The starting design was a nanobody, a single antibody domain of 116 residues, set against the AbiEi antitoxin C-terminal domain-containing protein.

Target sequence, possibly one domain of the full protein: MAPASPAPPATGPSAAPSAGTASGTAATLARLLAPRTDDGELLVTPADVGGPAAFQALVRSGALRRVWGDVAAPVRVPDTPTLRALAVRAVVPRGTVLAGAAAAWVLCGAPAPRTLDLLHPPGRHRPPPHPGRAPRQAQVLRDETVLVAGVLVTSVQRTALDVATRAGTDDALATLRLLREVCGLDVKAAARSLELRHRWPGRPRARDRLALLLAADDVPV

Starting nanobody sequence: QVQLVESGGGLVQPRGSLRLSCAASGFTSSIILVSWYRQAPGKEREMVSTILISTGASNYSDSVKGRFTISRDNAKNTVYLHMNSLKPEDTAVYYCNAKTGYGRPWGQGTQVTVSS

Folding the sequences together gives this model.
């Protein structure tokens, strides 16, 4: 028989969970004893629903919310940094770090970029080409990264420096405001950090944008 | 922690109808969508239909569109596949599958045979 056999059913049925839905104590205990949710399993792809046309129809109808690319979630699933990181994990190679607009999107829900900016350290292999990512070589210190659902992402402060340097002016200011408001970016500390760096290509541009943000915040209403 | 049990298969004449049931138990609130698959002898398993549990939004493969209807009864934790205008080509073992926050359990399968 050439075809693979059908997937085996789950091993014999286990007993149904307790029916204690009315008791507050029983409901609490049931929640604590439930298996851990794999947030990646909450993501829906075209393969999950029978192909790209079906997927697009479910997104258009509002039953699915697109997270990134061809990855969506049911609308009742909260949009969190964890969910966003999981949506792109397959496109982010080990040893690389999400940066710039991609990091801002994961951390604070800034607009999702079409292409993920990645940093790879000097002396590491450059990631293979992929249309969804744009790697560049850059030194990134351990204290400039955070781990979100198994994906390395630049810290809020490092994200601010990269955004201030590389984004277009209106996008940079909008994104920096979100980093401040949602993630608690200390703009003065970021500006000091920028000036303390030994080498930072594009420092004058980044300095000007951080200064514009600080000046706007100081303007009386 | 989700278990699925299919029922309702059997032998039916061409152009006949059957209703398959996929009864869910366990942590059913974790179910995001349910799909029906089928596997005919000597063929690969193929998706037949999918339904999103929260909204009832659904889709169908081209081979069954217009003949099959997927529906749900959330009160009974059951998904149905209403199969009409059955053809010998619909003969297969039908499986339900759930996508949950805890994994992707399968049912045991139910045989549908459409006599020629």
């Amino acid at each position: 028989m050439a075809p693979a056999s059908p997937a085996p059913p789950a091993t014999g049925p286990s007993a149904a969970p307790s029916a204690g839905t009315a008791s507050g104590t029983a409901a609490t205990l049931a929640r604590l004893l439930a298996p851990r949710t794999d947030d990646g399993e909450l993501l829906v792809t075209p393969a999950d629903v029978g192909g790209p046309a079906a997927f697009q129809a479910l997104v258009r109808s509002g039953a699915l919310r697109r997270v990134w690319g061809d990855v969506a979630a049911p609308v009742r699933v909260p949009d969190t940094p964890t969910l966003r990181a999981l949506a792109v994990r397959a496109v982010v190679p080990r040893g690389t770090v999400l940066a710039g607009a991609a990091a801002a999107w994961v951390l604070c829900g800034a607009p999702a970029p079409r292409t993920l900016d990645l940093l790879h350290p000097p002396g590491r292999h450059r990631p293979p080409p992929h249309p969804g990512r744009a790697p560049r070589q850059a030194q990134v210190l351990r204290d400039e990264t955070v781990l979100v659902a198994g994906v390395l992402v630049t810290s809020v402060q490092r994200t601010a420096l990269d955004v201030a340097t590389r984004a277009g002016t209106d996008d940079a200011l909008a994104t920096l405001r979100l980093l401040r408001e949602v993630c608690g970016l200390d703009v003065k500390a970021a500006a000091r950090s920028l000036e303390l760096r030994h080498r930072w290509p594009g420092r004058p541009r980044a300095r000007d944008r951080l200064a514009l943000l600080l000046a706007a915040d100081d303007v009386p209403v | 922690q989700v278990q699925l049990v299919e029922s309702g298969g059997g032998l039916v004449q061409p152009r006949g109808s059957l209703r398959l049931s996929c009864a869910a138990s366990g942590f059913t609130s974790s179910i995001i969508l349910v799909s029906w698959y089928r596997q005919a002898p000597g063929k690969e398993r193929e998706m037949v239909s999918t339904i999103l549990i929260s909204t009832g939004a659904s889709n169908y493969s081209d081979s069954v569109k217009g003949r099959f209807t997927i529906s749900r009864d959330n009160a009974k934790n059951t998904v149905y596949l209403h199969m009409n205008s059955l053809k010998p080509e619909d003969t297969a073992v039908y499986y339900c599958n759930a996508k949950t926050g805890y994994g992707r359990p399968w049912g045991q399968g139910t045989q549908v045979t459409v006599s020629s």

All structures and binding outcomes described here were computed, and none was checked by experiment. Residues are numbered sequentially along each chain, not by an antibody numbering scheme.

The nanobody sat on a surface of short helices and loops, using its three binding loops (CDR1, CDR2 and CDR3) and part of its framework. CDR3 faced an acidic stretch of the target, where binder Lys99 and Arg104 formed salt bridges with Glu41 and Asp48. Binder Gly101 made a backbone-to-backbone hydrogen bond with target Asp38, and binder Tyr102 lay along target Pro35, Arg36 and Thr37. From CDR1, Ile32 rested against target Leu42 and Pro74, and Leu33 against Val44. Binder Met47, Thr50 and Asn59 gathered around target Val49, while Leu52 covered target Ala63 and Leu64, and Ser54 lay beside target Arg76. Each trial applied one or more swaps to the best design so far, called the baseline, and was compared with it.

The first trial, Gly101Arg in CDR3, left predicted binding about the same. The glycine's backbone hydrogen bond to target Asp38 disappeared, and the arginine only grazed Asp38, Glu41 and Leu42. The binder shifted, and its Tyr102 lost a hydrogen bond to target Thr37. A positive charge seems a natural match for this acidic stretch, but here it found no steady partner. The swap was not kept.

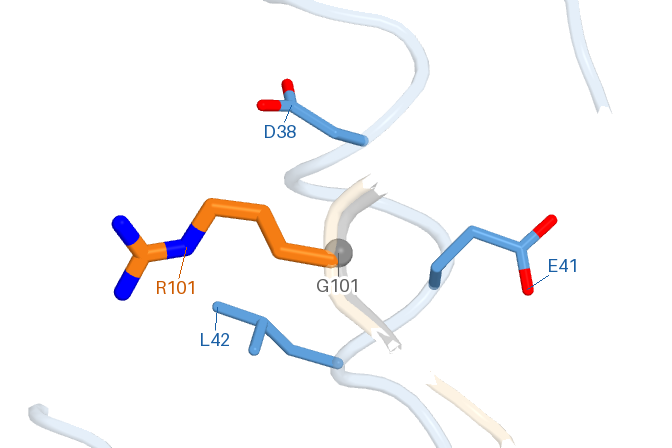
Gly101Arg near target Asp38, Glu41 and Leu42, with the old binder laid onto the new pose; in the close-ups the old side chain is gray, the new one orange and the target's residues blue. Dashes in these pictures mark polar contacts in a single prediction; the text goes by what most predictions agree on, which may be fewer bonds.

Thr55Asn, in CDR2, was also computed to be neutral. Threonine had made only glancing contact with target Ala63, and asparagine did no more, despite a shift in the pose. Exchanging one small polar residue for another added no interaction, and the starting design remained the baseline.

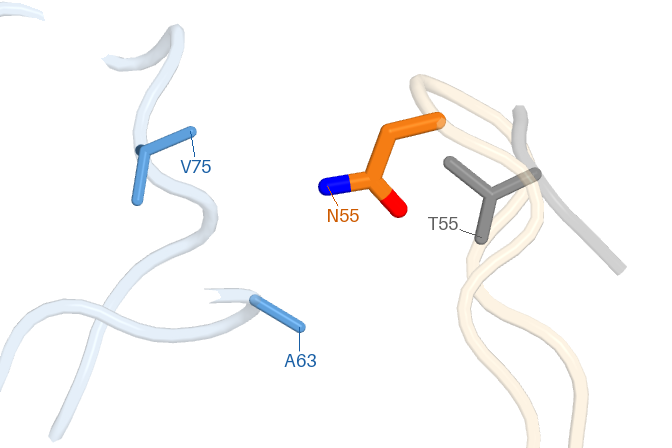
Thr55Asn beside target Ala63 and Val75.

Thr100Ile, in CDR3, was predicted to destabilize the complex. The threonine had only brushed target Glu41, yet the variant could not be placed on the target with confidence, so there were no new contacts to interpret. Residue 100 lies between the binder's Lys99 and Gly101, and a larger, nonpolar side chain may have disturbed how the loop presented them. Threonine was retained.

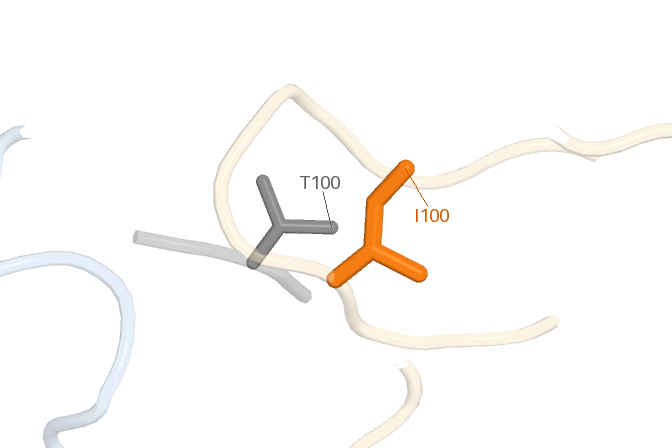
Thr100Ile, with no target residue close enough to be drawn.

The next trial combined Ile32Thr + Thr55Asn, and the predicted effect was positive. Thr32 kept the isoleucine's contacts with target Leu42 and Pro74 and added a hydrogen bond to the backbone of Glu41. Threonine is branched like isoleucine but carries a hydroxyl, which suits a spot where nonpolar side chains border exposed backbone. Asn55 now formed a hydrogen bond with the backbone of target Ala63. As the pose adjusted, binder Lys99 lost its salt bridge and hydrogen bond to Glu41, and Tyr102 its hydrogen bond to Thr37.

Since Thr55Asn had been neutral alone, Ile32Thr was presumably needed, but it was never tested separately and the gain may have required both. The pair was carried forward as the new baseline.

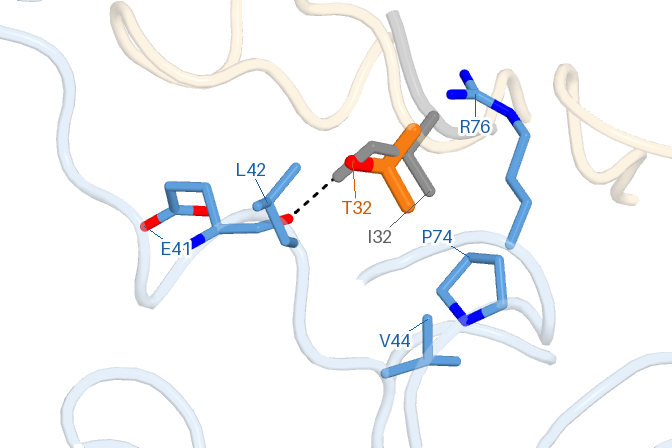
Ile32Thr among target Glu41, Leu42, Val44, Pro74 and Arg76.

Ser35Ala + Thr100Asn was computed to be unfavorable. Binder Ser35 had been in marginal contact with target Asp48, and Thr100 with Glu41. The variant yielded no reliable pose, and the loss could not be assigned to either swap. Both residues may have helped to shape the binding surface while contributing little directly, and both were left as they were.

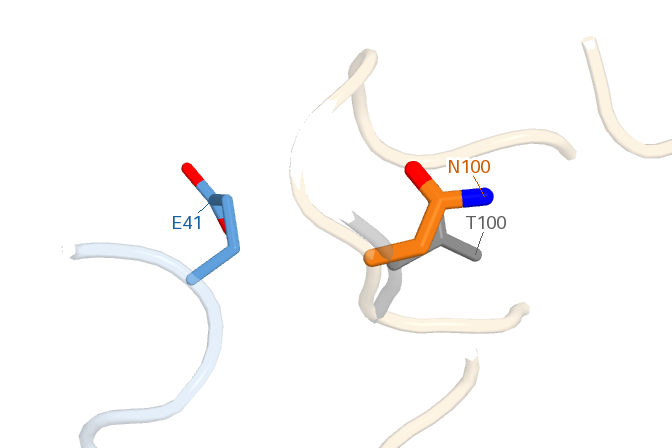
Thr100Asn near target Glu41, with the variant laid onto the earlier design's pose.

Ser54Glu, in CDR2, was predicted to stabilize the complex. In the baseline the serine hardly reached target Pro74 and Arg76. The longer glutamate lay against Pro74, Val75 and Arg76 and formed hydrogen bonds to the backbone of Val75 and Arg76, with some movement of the binder. A carboxylate is a good acceptor for exposed backbone NH groups, and the positive charge of Arg76 probably made this loop still more accommodating. Glu54 joined the baseline.

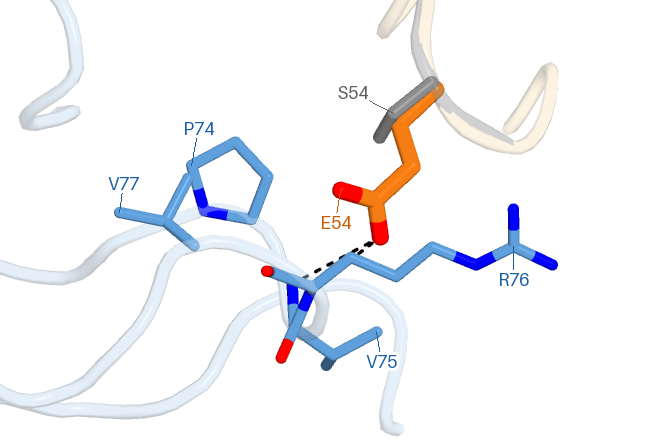
Ser54Glu beside target Pro74, Val75, Arg76 and Val77, with the old binder laid onto the new pose.

For Leu33Tyr, in CDR1, the predicted effect was negative. Leucine had made a hydrophobic contact with target Val44. With tyrosine the nanobody took a different pose, in which the new residue touched Ala215 and formed a hydrogen bond with Asp218, near the target's C-terminus. The likely reading is that the bulky ring did not fit beside Val44 and that the alternative arrangement was a poorer one. The swap was discarded.

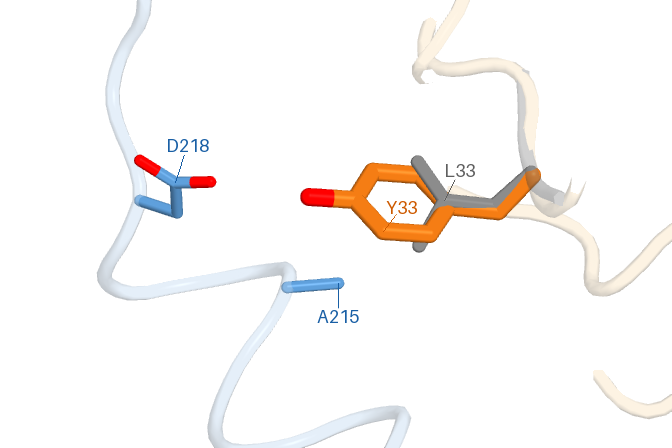
Leu33Tyr with target Ala215 and Asp218, the old binder laid onto the new pose.

Ser35Asn likewise proved unfavorable in the computation. The asparagine made a hydrogen bond to the backbone of target Asp48, which the serine had only skimmed. However, the binder moved: Thr32 left target Pro74, Glu54 lost its hydrogen bond to the backbone of Val75, and Asn59 lost its bond to the backbone of Val49. The local gain was apparently outweighed by these losses elsewhere, so Ser35 stayed.

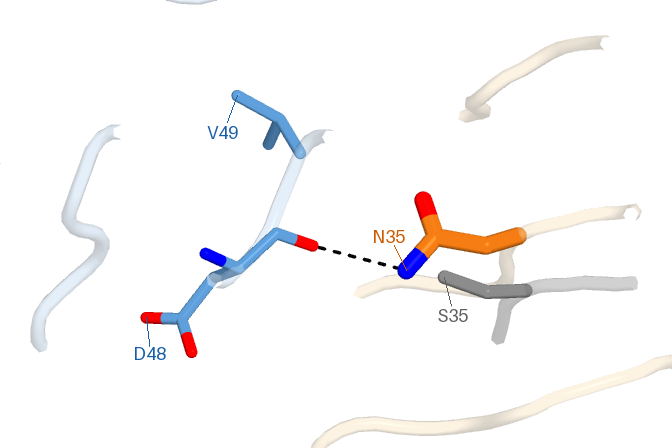
Ser35Asn next to target Asp48 and Val49.

Gly26Tyr, in CDR1, had no appreciable predicted effect. Neither glycine nor tyrosine made lasting contact with the target, so the added ring seemed to have nothing to engage. The baseline was unchanged.

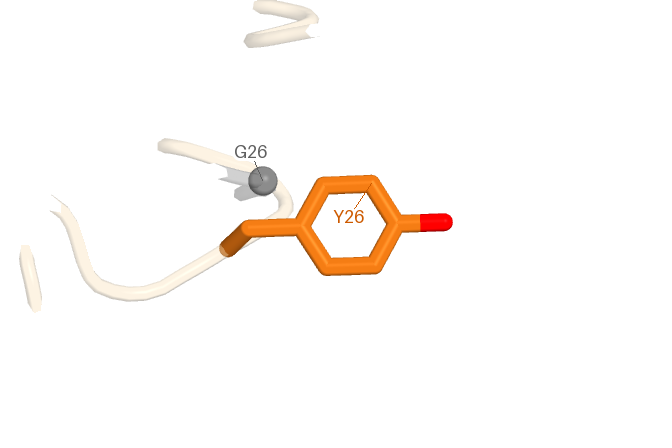
Gly26Tyr, with the old binder laid onto the new pose and no target residue close enough to be drawn.

Gly26Leu, at the same position, was computed to be about level with the baseline. Leucine also found no steady partner. The pose shifted, costing binder Gly101 its backbone bond to target Asp38 and Tyr102 its contact with Pro35, but these changes did not register in the outcome. Position 26 appeared to lie outside the working interface, and glycine was kept.

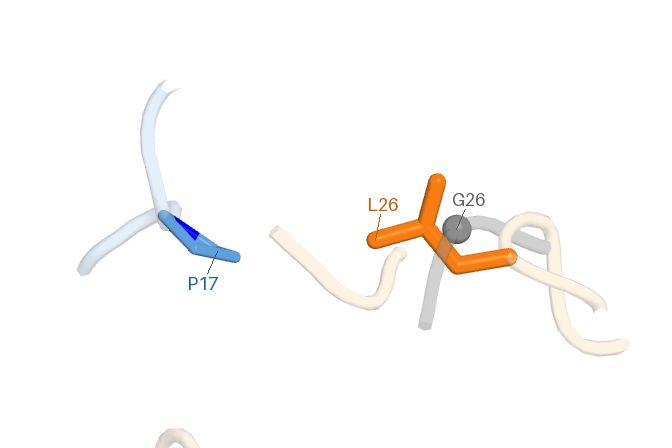
Gly26Leu with target Pro17, the old binder laid onto the new pose.

Arg104Tyr, in CDR3, was predicted to destabilize the complex. The arginine had formed salt bridges with target Glu41 and Asp48, whereas the uncharged tyrosine only grazed Glu41. Binder Gly101 also lost its bond to Asp38, and Tyr102 came away from Pro35. Those contacts had been lost without penalty in the previous trial, which points to the missing salt bridges as the more probable cause. Arg104 was retained.

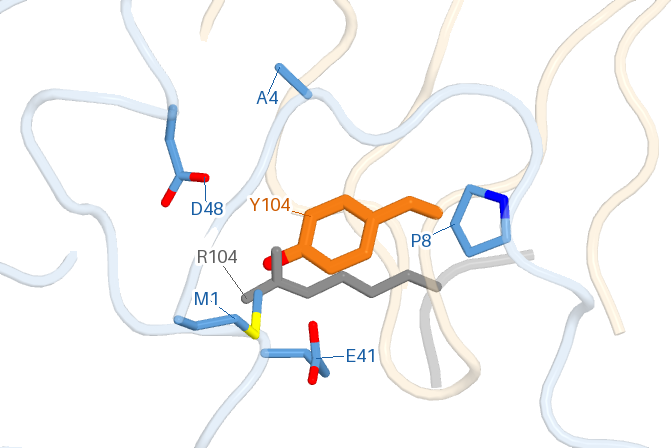
Arg104Tyr with target Glu41 and Asp48, and also Met1, Ala4 and Pro8.

With Thr50Tyr, in CDR2, the predicted effect was strongly negative. The threonine had sat against target Val49, and tyrosine kept that contact while extending to Leu58. The binder shifted, gaining salt bridges from Glu54 to target Arg76 and from Lys99 to Glu41. At the same time Thr32 lost its hydrogen bond to the Glu41 backbone, Leu52 left Ala63, and Glu54 left Pro74. The ring probably acted as a wedge in a closely fitted region, a cost the new salt bridges did not offset. The swap was dropped.

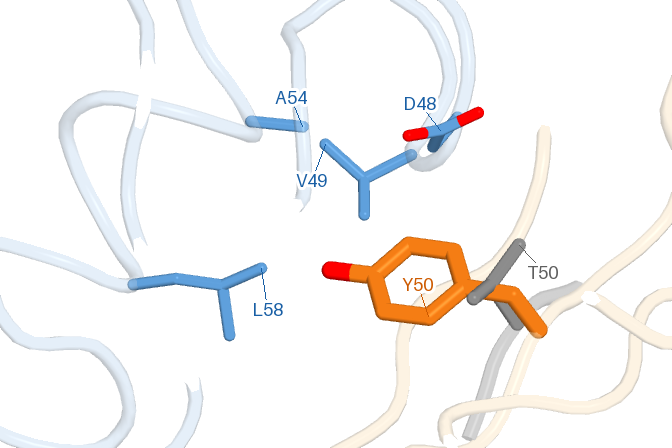
Thr50Tyr among target Asp48, Val49, Ala54 and Leu58.

Gly101Arg was then tried on the baseline carrying Thr32, Glu54 and Asn55, and was computed to be favorable. Arg101 preserved the glycine's backbone hydrogen bond with target Asp38 and added a salt bridge to Asp39. Binder Lys99 regained its salt bridge with Glu41, although Thr32 slipped off Pro74. The same swap had been neutral in the starting design, so the intervening changes had presumably seated the nanobody where the arginine could reach an acidic partner. This variant became the baseline.

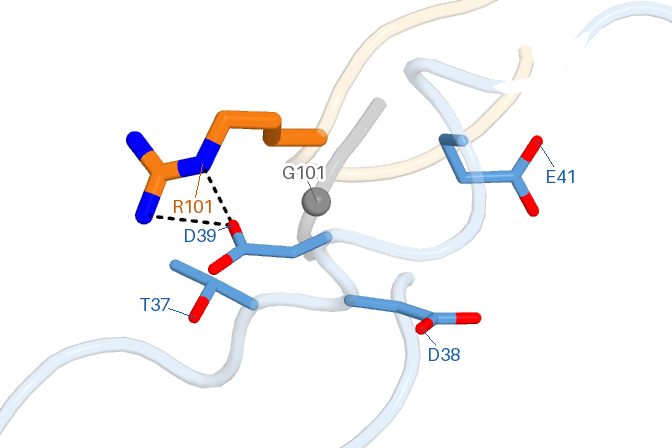
Gly101Arg alongside target Thr37, Asp38, Asp39 and Glu41.

Glu54Lys was predicted to destabilize the complex severely. In the current baseline, Glu54 had a salt bridge with target Arg76 in addition to its packing and backbone hydrogen bonds along that loop. With lysine, no dependable pose emerged. Lysine cannot accept those hydrogen bonds and would place a positive charge beside Arg76, which plausibly accounts for the loss. Glutamate stayed.

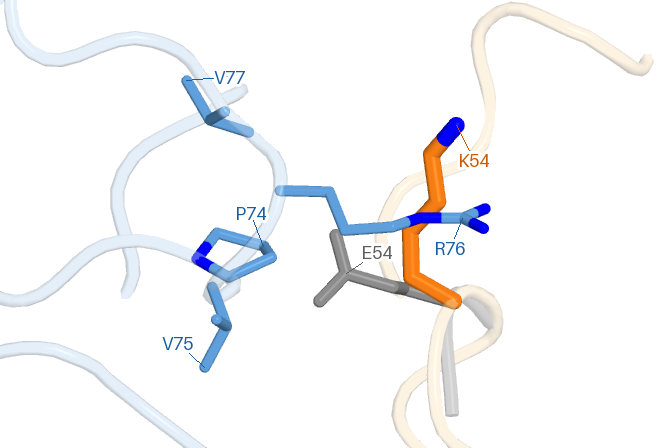
Glu54Lys near target Pro74, Val75, Arg76 and Val77, with the variant laid onto the earlier design's pose.

Leu52Phe, in CDR2, was computed to be highly unfavorable. Leucine had covered target Ala63 and Leu64, while phenylalanine kept Leu64, gave up Ala63, and reached Leu58 and Pro74. In the shifted pose, binder Phe27, Lys99 and Arg101 picked up contacts with target Pro35, Val44 and Leu42, respectively. However, Thr32 lost its hydrogen bond to the Glu41 backbone, Leu33 left Val44, and Thr50 left Val49. The patch was hydrophobic, but the larger, rigid ring seemed to fit only by unseating its neighbors. Leu52 was kept.

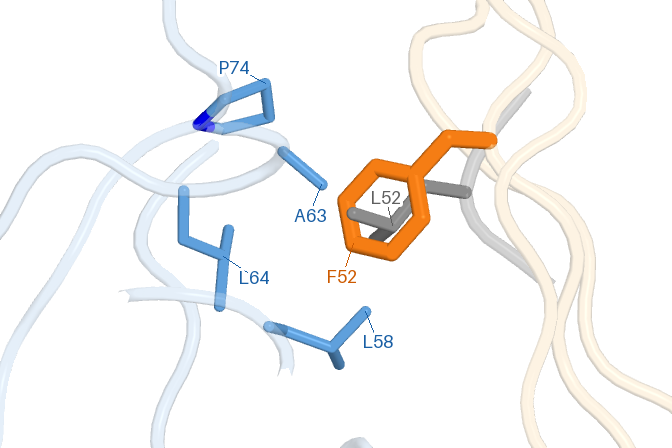
Leu52Phe among target Leu58, Ala63, Leu64 and Pro74.

The double swap Glu54Val + Thr100His had a large negative predicted effect. Val54 touched only target Pro74, without the glutamate's hydrogen bonds or salt bridge, and His100 brushed Glu41 much as threonine had. Binder Thr32 and Arg101 gained contacts with target Leu42 and Asp38, but Thr50 left Val49, Lys99 lost its salt bridge to Glu41, and Arg101 lost its backbone bond to Asp38. This trial alone could not apportion the loss, and neither swap was adopted.

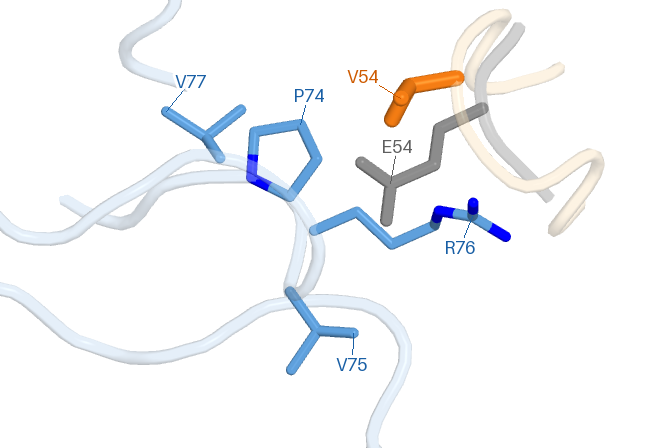
Glu54Val beside target Pro74, Val75, Arg76 and Val77.

Thr100His by itself was computed to be unfavorable, though less so than the pair, which suggested that Glu54Val had added to the damage. Histidine, like threonine, made only slight contact with target Glu41. Binder Thr32, Asn55 and Arg104 even gained packing against target Pro74, Ala63 and Glu41, respectively, so the contacts did not explain the result. Every replacement tried at position 100 was larger than threonine, and an effect on the shape of CDR3 remained a possibility. Thr100 was retained.

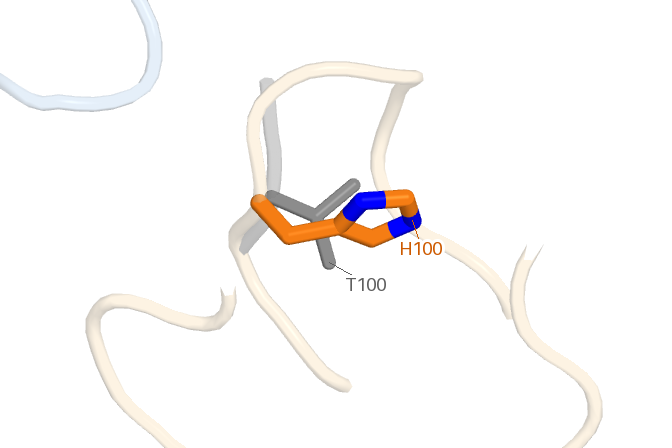
Thr100His, with the old binder laid onto the new pose and no target residue close enough to be drawn.

Tyr102Ile, in CDR3, left the predicted stability of the complex essentially unchanged. Tyrosine had lain against target Pro35 and Thr37, and isoleucine kept only Thr37. New contacts from binder Thr32 to target Leu42, and from Arg101 to Asp38 and Leu42, may have compensated. The aromatic ring did not seem essential, but the swap offered no advantage and was not kept.

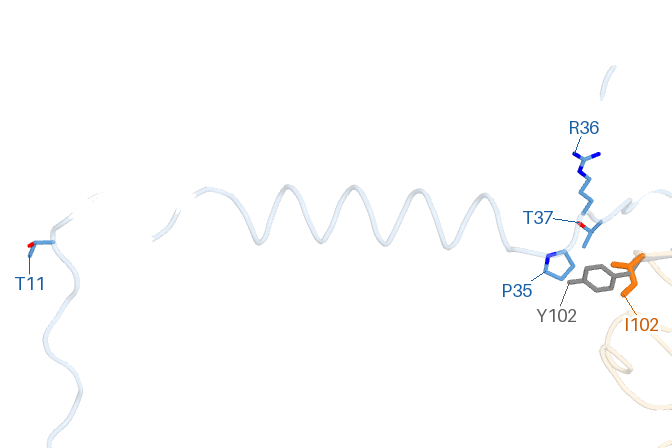
Tyr102Ile with target Pro35, Arg36 and Thr37, and also Thr11.

The best design overall was therefore Ile32Thr + Ser54Glu + Thr55Asn + Gly101Arg. It was predicted to bind far better than the starting nanobody, and its interface was modelled with confidence.

Final nanobody sequence: QVQLVESGGGLVQPRGSLRLSCAASGFTSSITLVSWYRQAPGKEREMVSTILIENGASNYSDSVKGRFTISRDNAKNTVYLHMNSLKPEDTAVYYCNAKTRYGRPWGQGTQVTVSS

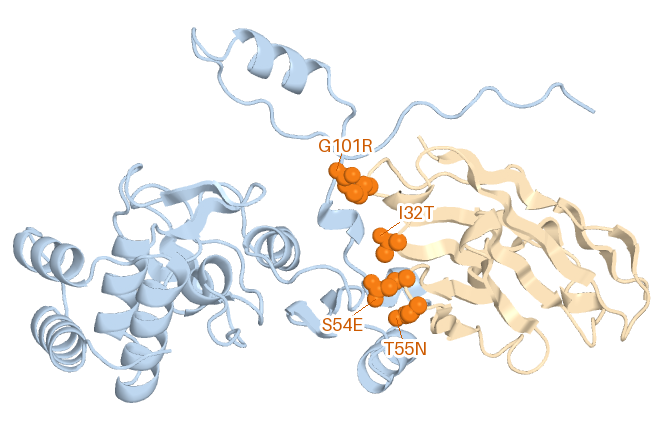
The whole final complex, with the target pale blue, the binder pale orange and the side chains that differ from the start as orange spheres.

For this target, the predictions favored charges matched to each region of the site. The acidic residues Asp39, Glu41 and Asp48 were best met by long, basic side chains in CDR3: Lys99, Arg104 and, once the rest of the interface allowed it, Arg101. The target loop from Pro74 to Arg76 favored glutamate at binder position 54, which could engage both the backbone and the arginine. Small polar residues at binder positions 32 and 55, adopted together, supplied hydrogen bonds to the target backbone at Glu41 and Ala63, while Asn59 did the same at Val49.

Against the hydrophobic surface formed by target Val44, Val49, Ala63 and Leu64, the predictions favored side chains of modest size, namely binder Leu33, Thr50 and Leu52. They argued against aromatic rings at those positions, a basic or nonpolar residue at 54, and loss of the charge at 104. Binder Ser35 and Thr100 were best left alone despite their slight contacts, whereas positions 26 and 102 tolerated the swaps tried without benefiting from them.